Student: What is the starting design, and how does it sit on its target?

Tutor: It is a nanobody, and it has no reliably predicted placement on the target, an AraC family transcriptional regulator from Lysobacter, possibly just one domain. All structures and outcomes here are computed, with no experiment to confirm them.

Student: Here is the target: MDGREDFIELKDLRIPVERAQLHGWLYEDAGGEPRWSIEVSGRAQRFGDGEFVQELSPRFYDETLPLRIGDWRDLEYRDCRFRWQDDEGQGDSLPTLYLCSHLSLPLSELSLGARDGRRFALQWTGLAEANWDEDYGREMPFRIELPIAFVEQEVRFWQRGDDEDVEAAARAILRKRGLSDAHLRYREYRRFRDDPGDEHYRLVRAFFDPVE

And the starting nanobody: QVQLVESGGGSVQAGGSLRLSCAASGSTDSIKVVGWFRQAPGKEREGVAALNTGRGRTYYADSVKGRFTVSLDNAKNTVYLQMNSLKPEDTALYYCAAADSLRGWPLSPLVYDYWGQGTQVTVSA

Structure prediction before any mutation:
């Protein structure tokens, strides 16, 4: 870390970043593919004026970046562009600002640049929509520039039995769906339910850490 | 944290209608998608209908298209499943589910983080 504090610029605010992360996720089902999500969240700020001041923590995110890649290291040099008026129904990308509710980003231009280890040079700019207060308006420019880390790969699937090796099954799913596991270290798994009599007992979440 | 409570299940003759309700409480303003699932005895859980709370897009299993309608009443924090032209094959325990993010196919149970306890629907011939 170069010691600088990173900021979200939103209209005339500079908001210190609390968390900035990239995640990989693969939910096994018909048509499931490796997908990628981004989140950048800021420290709580005072929003509003007069009698309607609130403390809110902004969170910029997109759960499903429009990327088709087979290794987290290949997130390097990728562009993801979204414009609400150009939405042709292509894919699941929906860049969003959470600020007491989930608000659209009518324009989002996101690029990941040079990789250094598990970090990528992020440039994310666009327009945010906030319609709760005239001071914040509908088309607030935003800018985020920071080194963002890939922190985790998740695989969700149905475990076939209590004896099934969860790590091996998750790795098989990753490889079957075209995602390299060569730079992933297994961490743990968690169940959705702890009761073996519950039919969701077999739903598991396997987690992997990035490694060079 | 989100809690989901289903209601409206019961017994009905084939061709009849039922309306299921799912009341949500807790941190509900973070929910991005709500779905209805069902499980018949001896079968795997399957997605029935889902609704994206942000864009309002709906999703249906082929087996229920044109017969079932999912809807949301924001004022009551309640999601509904209107089930018309019911068939004996619709007999199942029906679950409401919700997630803080939409990741993947909305009719996949793997997408969802919160689940209700279920309400029984029985359709007799």
């Amino acid at each position: 870390m170069d010691g600088r504090e990173d900021f979200i610029e939103l209209k005339d605010l500079r908001i210190p970043v609390e968390r900035a992360q990239l995640h990989g996720w693969l939910y096994e089902d018909a048509g499931g593919e490796p997908r990628w999500s981004i989140e950048v969240s800021g420290r709580a700020q005072r929003f509003g004026d007069g009698e309607f001041v609130q403390e809110l923590s902004p969170r910029f995110y997109d759960e499903t970046l429009p990327l088709r890649i087979g290794d987290w290291r290949d997130l390097e040099y990728r562009d993801c562009r979204f414009r609400w008026q150009d939405d042709e129904g292509q894919g699941d990308s929906l860049p969003t600002l959470y600020l007491c509710s989930h608000l659209s980003l009518p324009l989002s231009e996101l690029s990941l640049g040079a990789r250094d280890g598990r970090r990528f040079a992020l440039q994310w700019t666009g327009l945010a929509e906030a319609n709760w207060d005239e001071d914040y308006g509908r088309e607030m420019p935003f800018r985020i520039e920071l080194p963002i880390a890939f922190v985790e790969q998740e695989v969700r699937f149905w475990q076939r039995g209590d004896d099934e090796d969860v790590e091996a099954a998750a790795r098989a799913i990753l490889r079957k769906r075209g995602l390299s596991d060569a730079h992933l270290r297994y961490r743990e798994y968690r169940r959705f339910r702890d009761d073996p009599g519950d039919e969701h007992y077999r739903l598991v979440r396997a987690f992997f850490d990035p490694v060079e | 944290q989100v809690q989901l409570v289903e209601s409206g299940g019961g017994s009905v003759q084939a061709g009849g209608s039922l309306r299921l309700s799912c009341a949500a409480s807790g941190s509900t303003d973070s929910i991005k998608v709500v779905g209805w699932f069902r499980q018949a005895p001896g079968k795997e859980r399957e997605g029935v209908a889902a609704l994206n709370t942000g864009r309002g897009r709906t999703y249906y299993a082929d087996s229920v298209k044109g017969r079932f309608t999912v809807s949301l009443d924001n004022a009551k924090n309640t999601v509904y499943l209107q089930m018309n032209s019911l068939k004996p094959e619709d007999t199942a325990l029906y679950y409401c589910a919700a997630a803080d993010s939409l990741r993947g196919w909305p009719l996949s149970p793997l997408v969802y983080d919160y689940w209700g306890q279920g309400t029984q629907v029985t359709v007799s011939a």

Numbering runs sequentially along each chain, without an antibody scheme. Each candidate makes replacements in the nanobody and is compared with the parent, the best design so far. What happens with R55N in CDR2 plus G104W and P109R in CDR3?

Tutor: That candidate ranks lower. Neither it nor the parent settles into a dependable pose, so contacts cannot explain the drop.

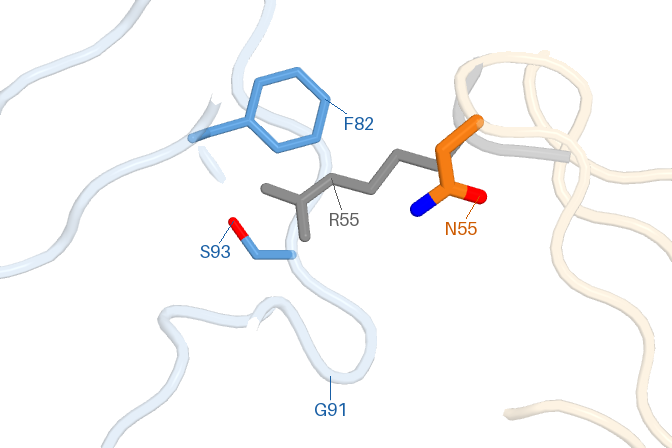
R55N near target F82, G91 and S93, with the old binder laid onto the new pose; in close-ups the old side chain is gray, the new one orange and target residues blue. These views use one predicted model apiece and draw its polar contacts as dashes; only those that persist from model to model count as bonds in the text.

Student: What about R103Y in CDR3?

Tutor: It is predicted to weaken binding. A flexible positive side chain becomes a neutral ring, but with both placements uncertain, no particular contact can be blamed.

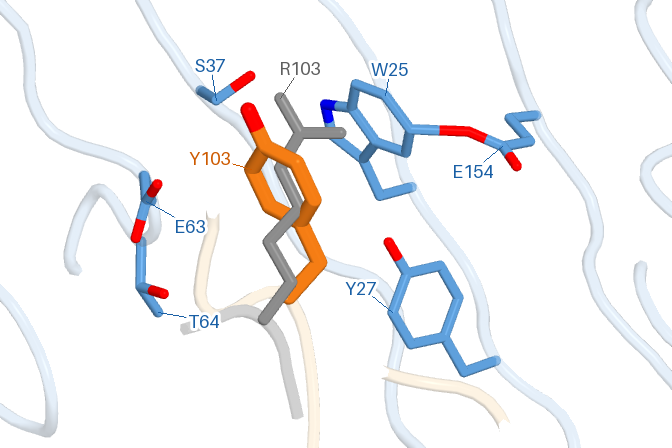
R103Y with target W25, Y27, S37, E63, T64 and E154.

Student: And D29Y and S30A in CDR1, with L110K in CDR3?

Tutor: Together they rank lower. The pose remains unresolved and the three effects cannot be separated. The starting design stays the parent.

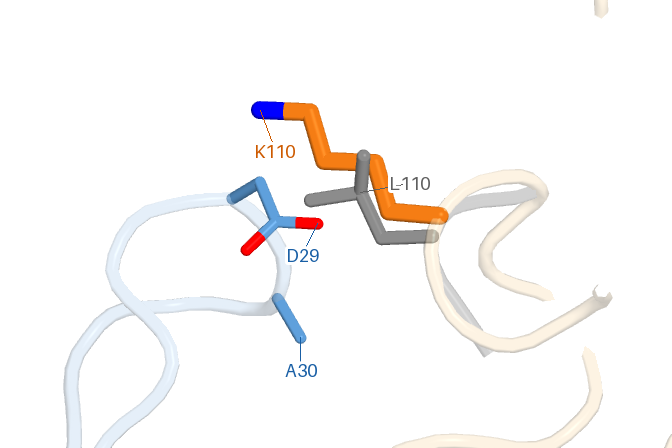
L110K near target D29 and A30, with the old binder laid onto the new pose.

Student: What does L110I do?

Tutor: It ranks higher and becomes the parent. A credible pose appears, with I110 resting against target Y27, D29, R156 and L203, and its backbone hydrogen-bonding to R156. Isoleucine branches closer to the backbone than leucine, which may help shape the loop, though there is no reliable earlier pose to compare.

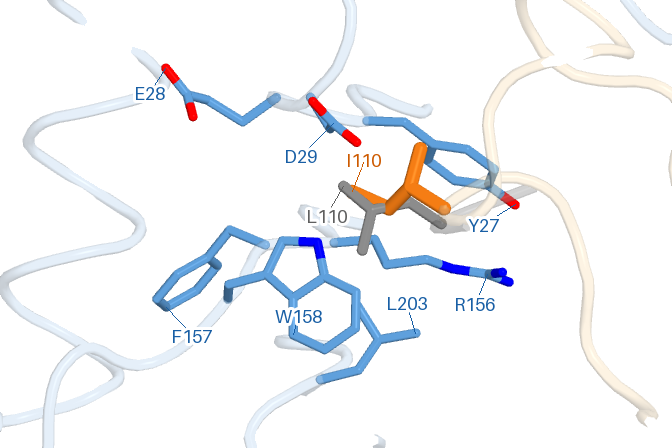
L110I with target Y27, E28, D29, R156, F157, W158 and L203.

Student: How does D113R, also in CDR3, fare?

Tutor: It is predicted to strengthen binding greatly and is carried forward. Position 113 gives up a salt bridge to target R156 but stays against target F192. Binder S101 and L102 gain hydrogen bonds to target E63, while binder K32 loses packing on target Y61 and E63, and binder R55 loses its salt bridge to target D87. The target is acidic overall, so reversing the charge may outweigh those losses.

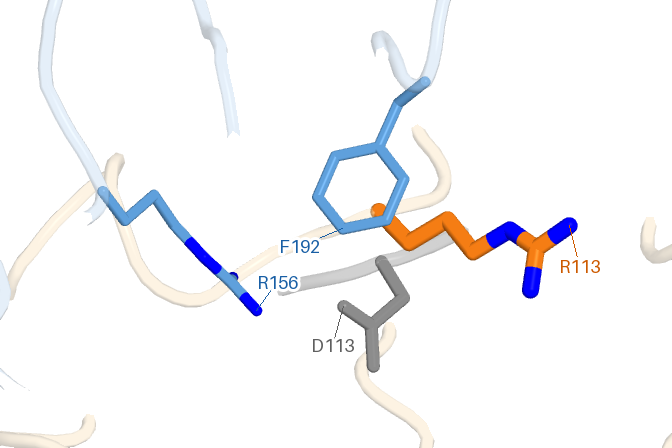
D113R with target R156 and F192.

Student: What about R103I?

Tutor: That ranks far lower, and the pose becomes uncertain. In the parent, R103 lies against target W25 and Y27, hydrogen-bonds to S37, and forms salt bridges with E63 and E154. Arginine suits this mix of rings and acids because it offers both a long packing surface and a charged tip. Isoleucine, like the earlier tyrosine, lacks that charge, which probably matters.

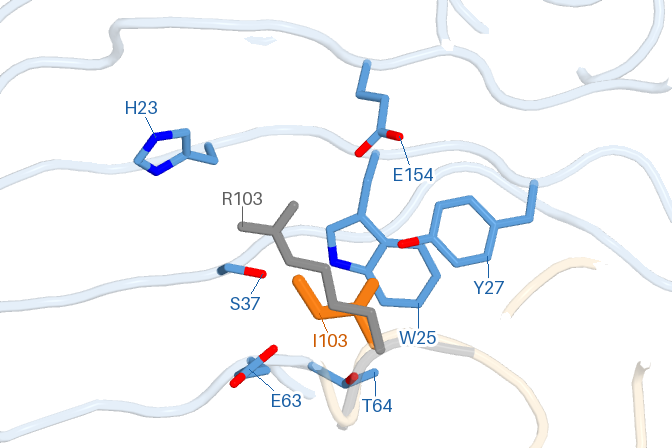
R103I with target H23, W25, Y27, S37, E63, T64 and E154, the variant laid onto the earlier design's pose.

Student: And R113Y?

Tutor: Binding is predicted to weaken, so R113 stays. Tyrosine keeps the contact with target F192 and adds packing and a backbone hydrogen bond to target R193. Those gains don't explain a loss. Since arginine outranks both aspartate and tyrosine here, positive charge may be what helps.

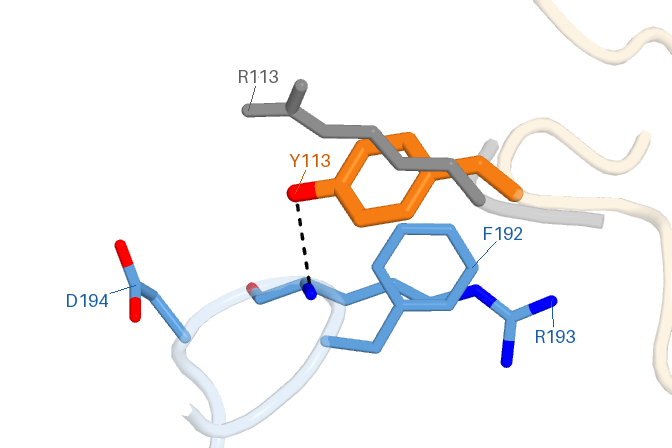
R113Y with target F192, R193 and D194.

Student: What does K32Y in CDR1 do?

Tutor: It ranks higher, giving a new parent. Lysine's salt bridge to target E63 goes, as do the hydrogen bonds from binder S101 and L102 to that residue. Tyrosine still leans on target H102, and binder L102 now meets target Y61. A broad ring may fit against the histidine better than a flexible lysine.

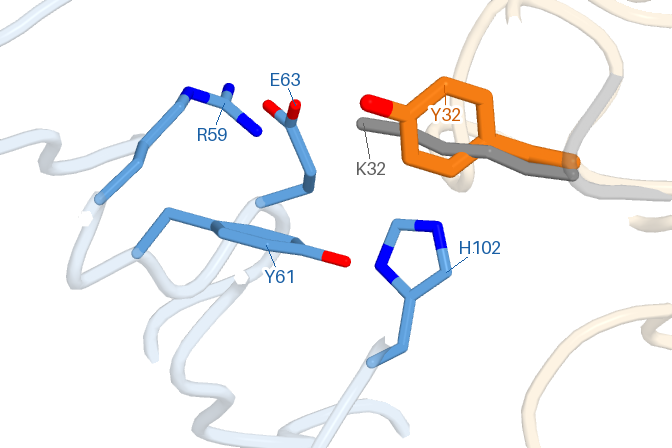
K32Y with target R59, Y61, E63 and H102.

Student: What if that position then takes Y32D?

Tutor: The candidate ranks much lower. Aspartate still touches target H102, but binder L102 loses target Y61 and E63, and binder V111 loses target Y27. New contacts from binder S30 to target H102 and binder S101 to target E63 apparently don't compensate. A short acid may support the neighboring loop poorly and be unwelcome near target E63.

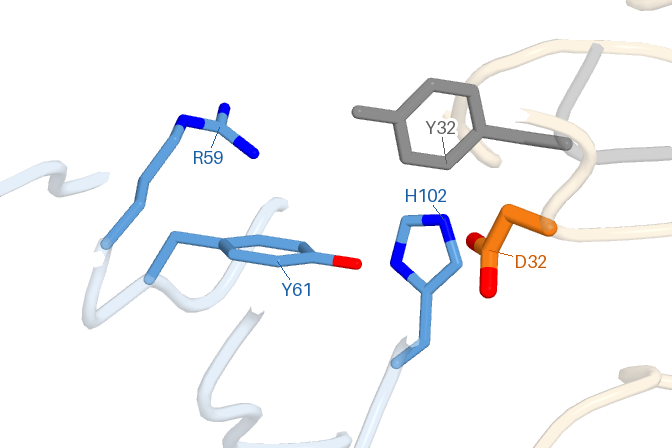
Y32D with target R59, Y61 and H102.

Student: How about R57H in CDR2, with G104Y and S108H in CDR3?

Tutor: They are predicted to weaken binding sharply, and no trustworthy pose remains. In the parent, R57 grazes target D87 and G91, G104 brushes target W25 and Y27, and S108 hydrogen-bonds to target D29. Rings in place of the two small residues could crowd the interface, but no single replacement can be blamed.

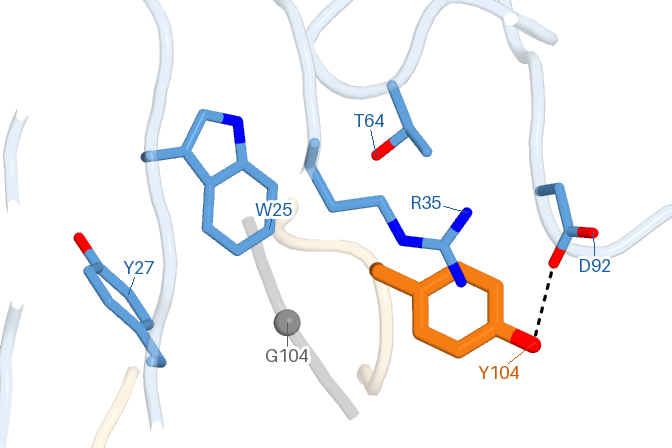
G104Y with target W25, Y27, R35, T64 and D92.

Student: And T53I in CDR2, with D100E and I110F in CDR3?

Tutor: This combination ranks higher and becomes the parent. Position 53 has no consistent target contact before or after, while E100 gains a backbone hydrogen bond to target H102. F110 keeps isoleucine's partners and also reaches target F157 and W158, a natural setting for an aromatic ring.

The pose shifts too. Binder framework residues E44 and R45 come against target W158, and E44 also meets target Y201. Binder R45 loses a salt bridge to target E199, and binder L102 leaves target Y61 and E63. This candidate alone cannot apportion the credit.

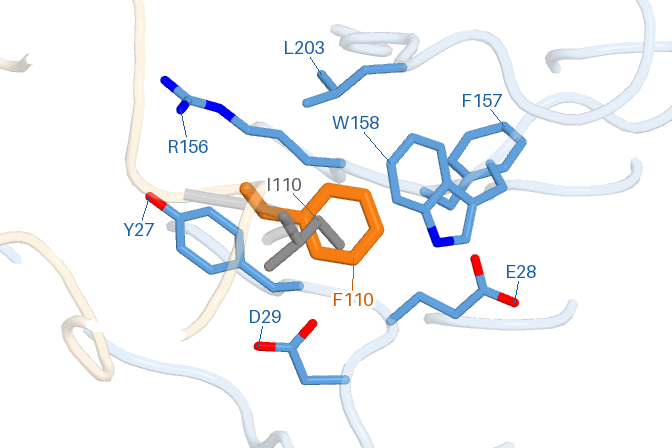
I110F with target Y27, E28, D29, R156, F157, W158 and L203.

Student: What happens with Y32N, Y112L and R113K together?

Tutor: They rank far lower, with no dependable placement. The parent has Y32 against target H102, R113 against target F192, and CDR3's Y112 just skimming F192. Lysine preserves the charge, but two rings and arginine's flat tip disappear at once, and any of these could matter.

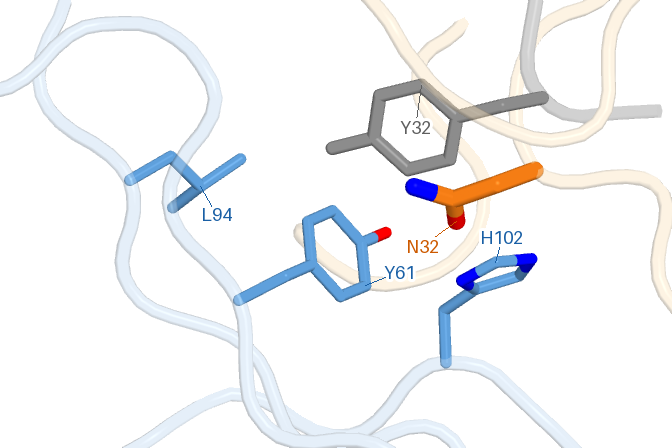
Y32N with target Y61, L94 and H102.

Student: What about going back with F110I alone?

Tutor: Predicted binding weakens greatly, and the pose is no longer reliable. Isoleucine served earlier, but alongside I53 and E100 it does not substitute for phenylalanine. The shifted arrangement seems to depend on the ring's reach toward target F157 and W158.

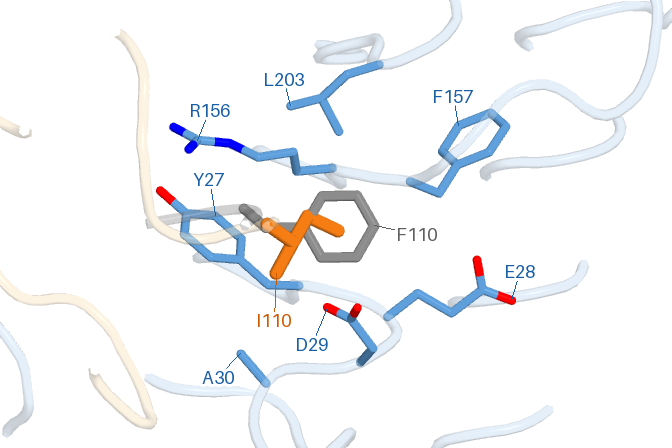
F110I with target Y27, E28, D29, A30, R156, F157 and L203.

Student: And F110L?

Tutor: It also ranks far lower and has no settled pose. Leucine is hydrophobic, but probably lacks the size and flat face to span the site from target Y27 to W158 as phenylalanine does.

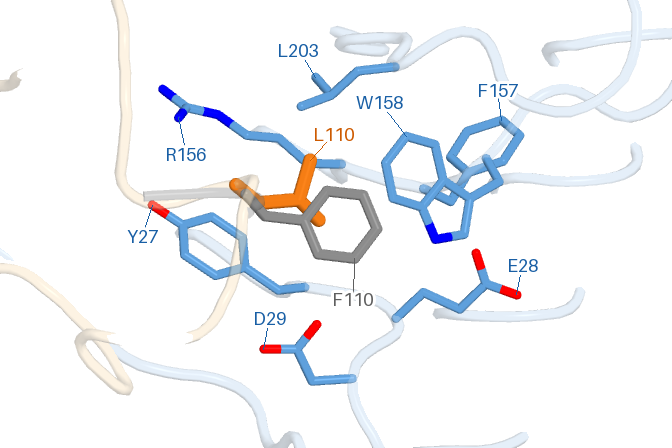
F110L with target Y27, E28, D29, R156, F157, W158 and L203, the variant laid onto the earlier design's pose.

Student: What does Y112L do by itself?

Tutor: It is predicted to weaken binding. Tyrosine only skims target F192, and leucine only skims F192 and R156. Elsewhere, binder S30 gains target Y98, but binder R55 loses target W84, binder W115 loses target D194, and binder R103 loses its backbone hydrogen bond to target Y27. Y112 may therefore help by holding CDR3 in shape. The pose survives, so this replacement alone doesn't account for the larger drop with Y32N and R113K.

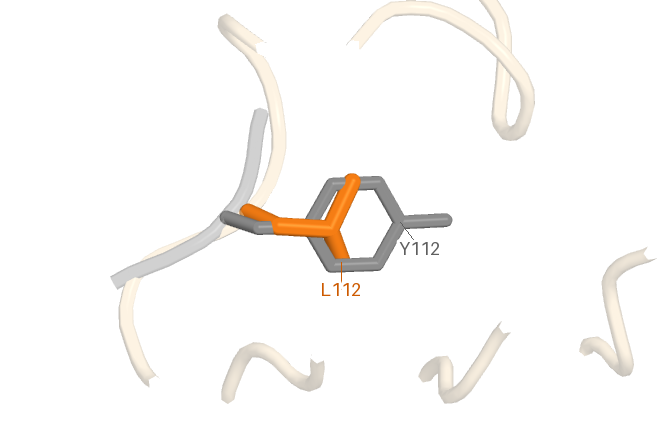
Y112L, with no target residue close enough to be drawn.

Student: How does S30T fare?

Tutor: It ranks about the same, and the parent is kept. Serine's backbone hydrogen bond to target H102 gives way to glancing contacts with target Y98 and H102, suggesting that bond contributes little.

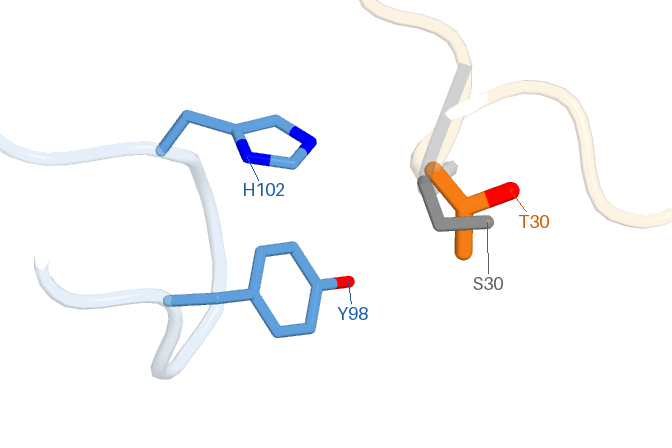
S30T with target Y98 and H102.

Student: And F110Y?

Tutor: A large weakening of binding is predicted, and the placement becomes uncertain. Tyrosine adds only a hydroxyl, but phenylalanine is closely surrounded by target residues including Y27, R156, W158 and L203. The hydroxyl may lack room or a hydrogen-bonding partner there.

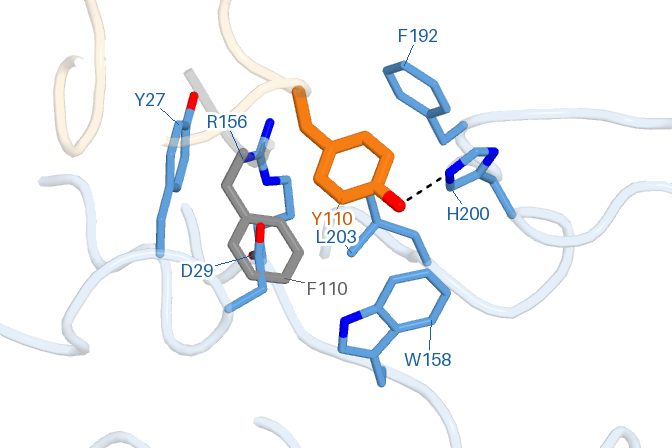
F110Y with target Y27, D29, R156, W158, F192, H200 and L203.

Student: Which design is best overall?

Tutor: The current parent, carrying K32Y, T53I, D100E, L110F and D113R relative to the start. It ranks far higher than the starting design and has a confidently predicted interface.

Its sequence is: QVQLVESGGGSVQAGGSLRLSCAASGSTDSIYVVGWFRQAPGKEREGVAALNIGRGRTYYADSVKGRFTVSLDNAKNTVYLQMNSLKPEDTALYYCAAAESLRGWPLSPFVYRYWGQGTQVTVSA

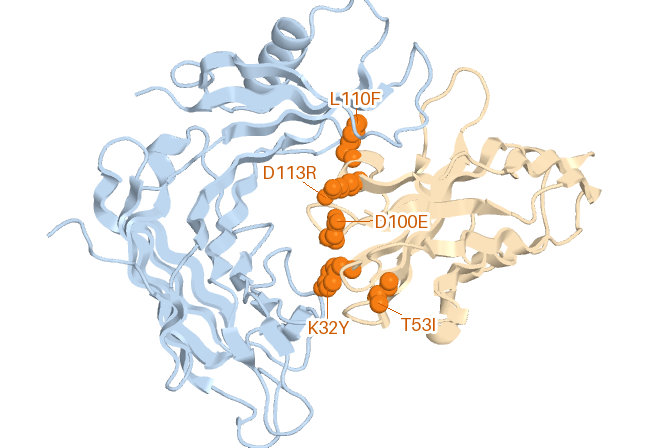
The whole final complex, with the target pale blue, the binder pale orange and side chains that differ from the start as orange spheres.

Student: So what does this target want from a binder?

Tutor: The predictions favor two CDR3 anchors. One is arginine at 103, lying on target W25 and Y27 and pairing with E63 and E154. The other is phenylalanine at 110, among target Y27, R156, F157, W158 and L203. They also favor tyrosine at 32 against target H102, arginine at 113 beside target F192, and tyrosine at 112, probably as loop support.

The modelled interface extends into the binder's framework, where E44, R45, Y95 and W115 meet target W158 and the loop from D194 to Y201, though no candidate tests those positions. Binder position 30 tolerates serine or threonine, and the separate value of I53 and E100 is unknown.

The predictions argue against aspartate at 32 or 113, tyrosine or isoleucine at 103, and leucine at 112. In the final arrangement, they also disfavor isoleucine, leucine and even tyrosine at 110.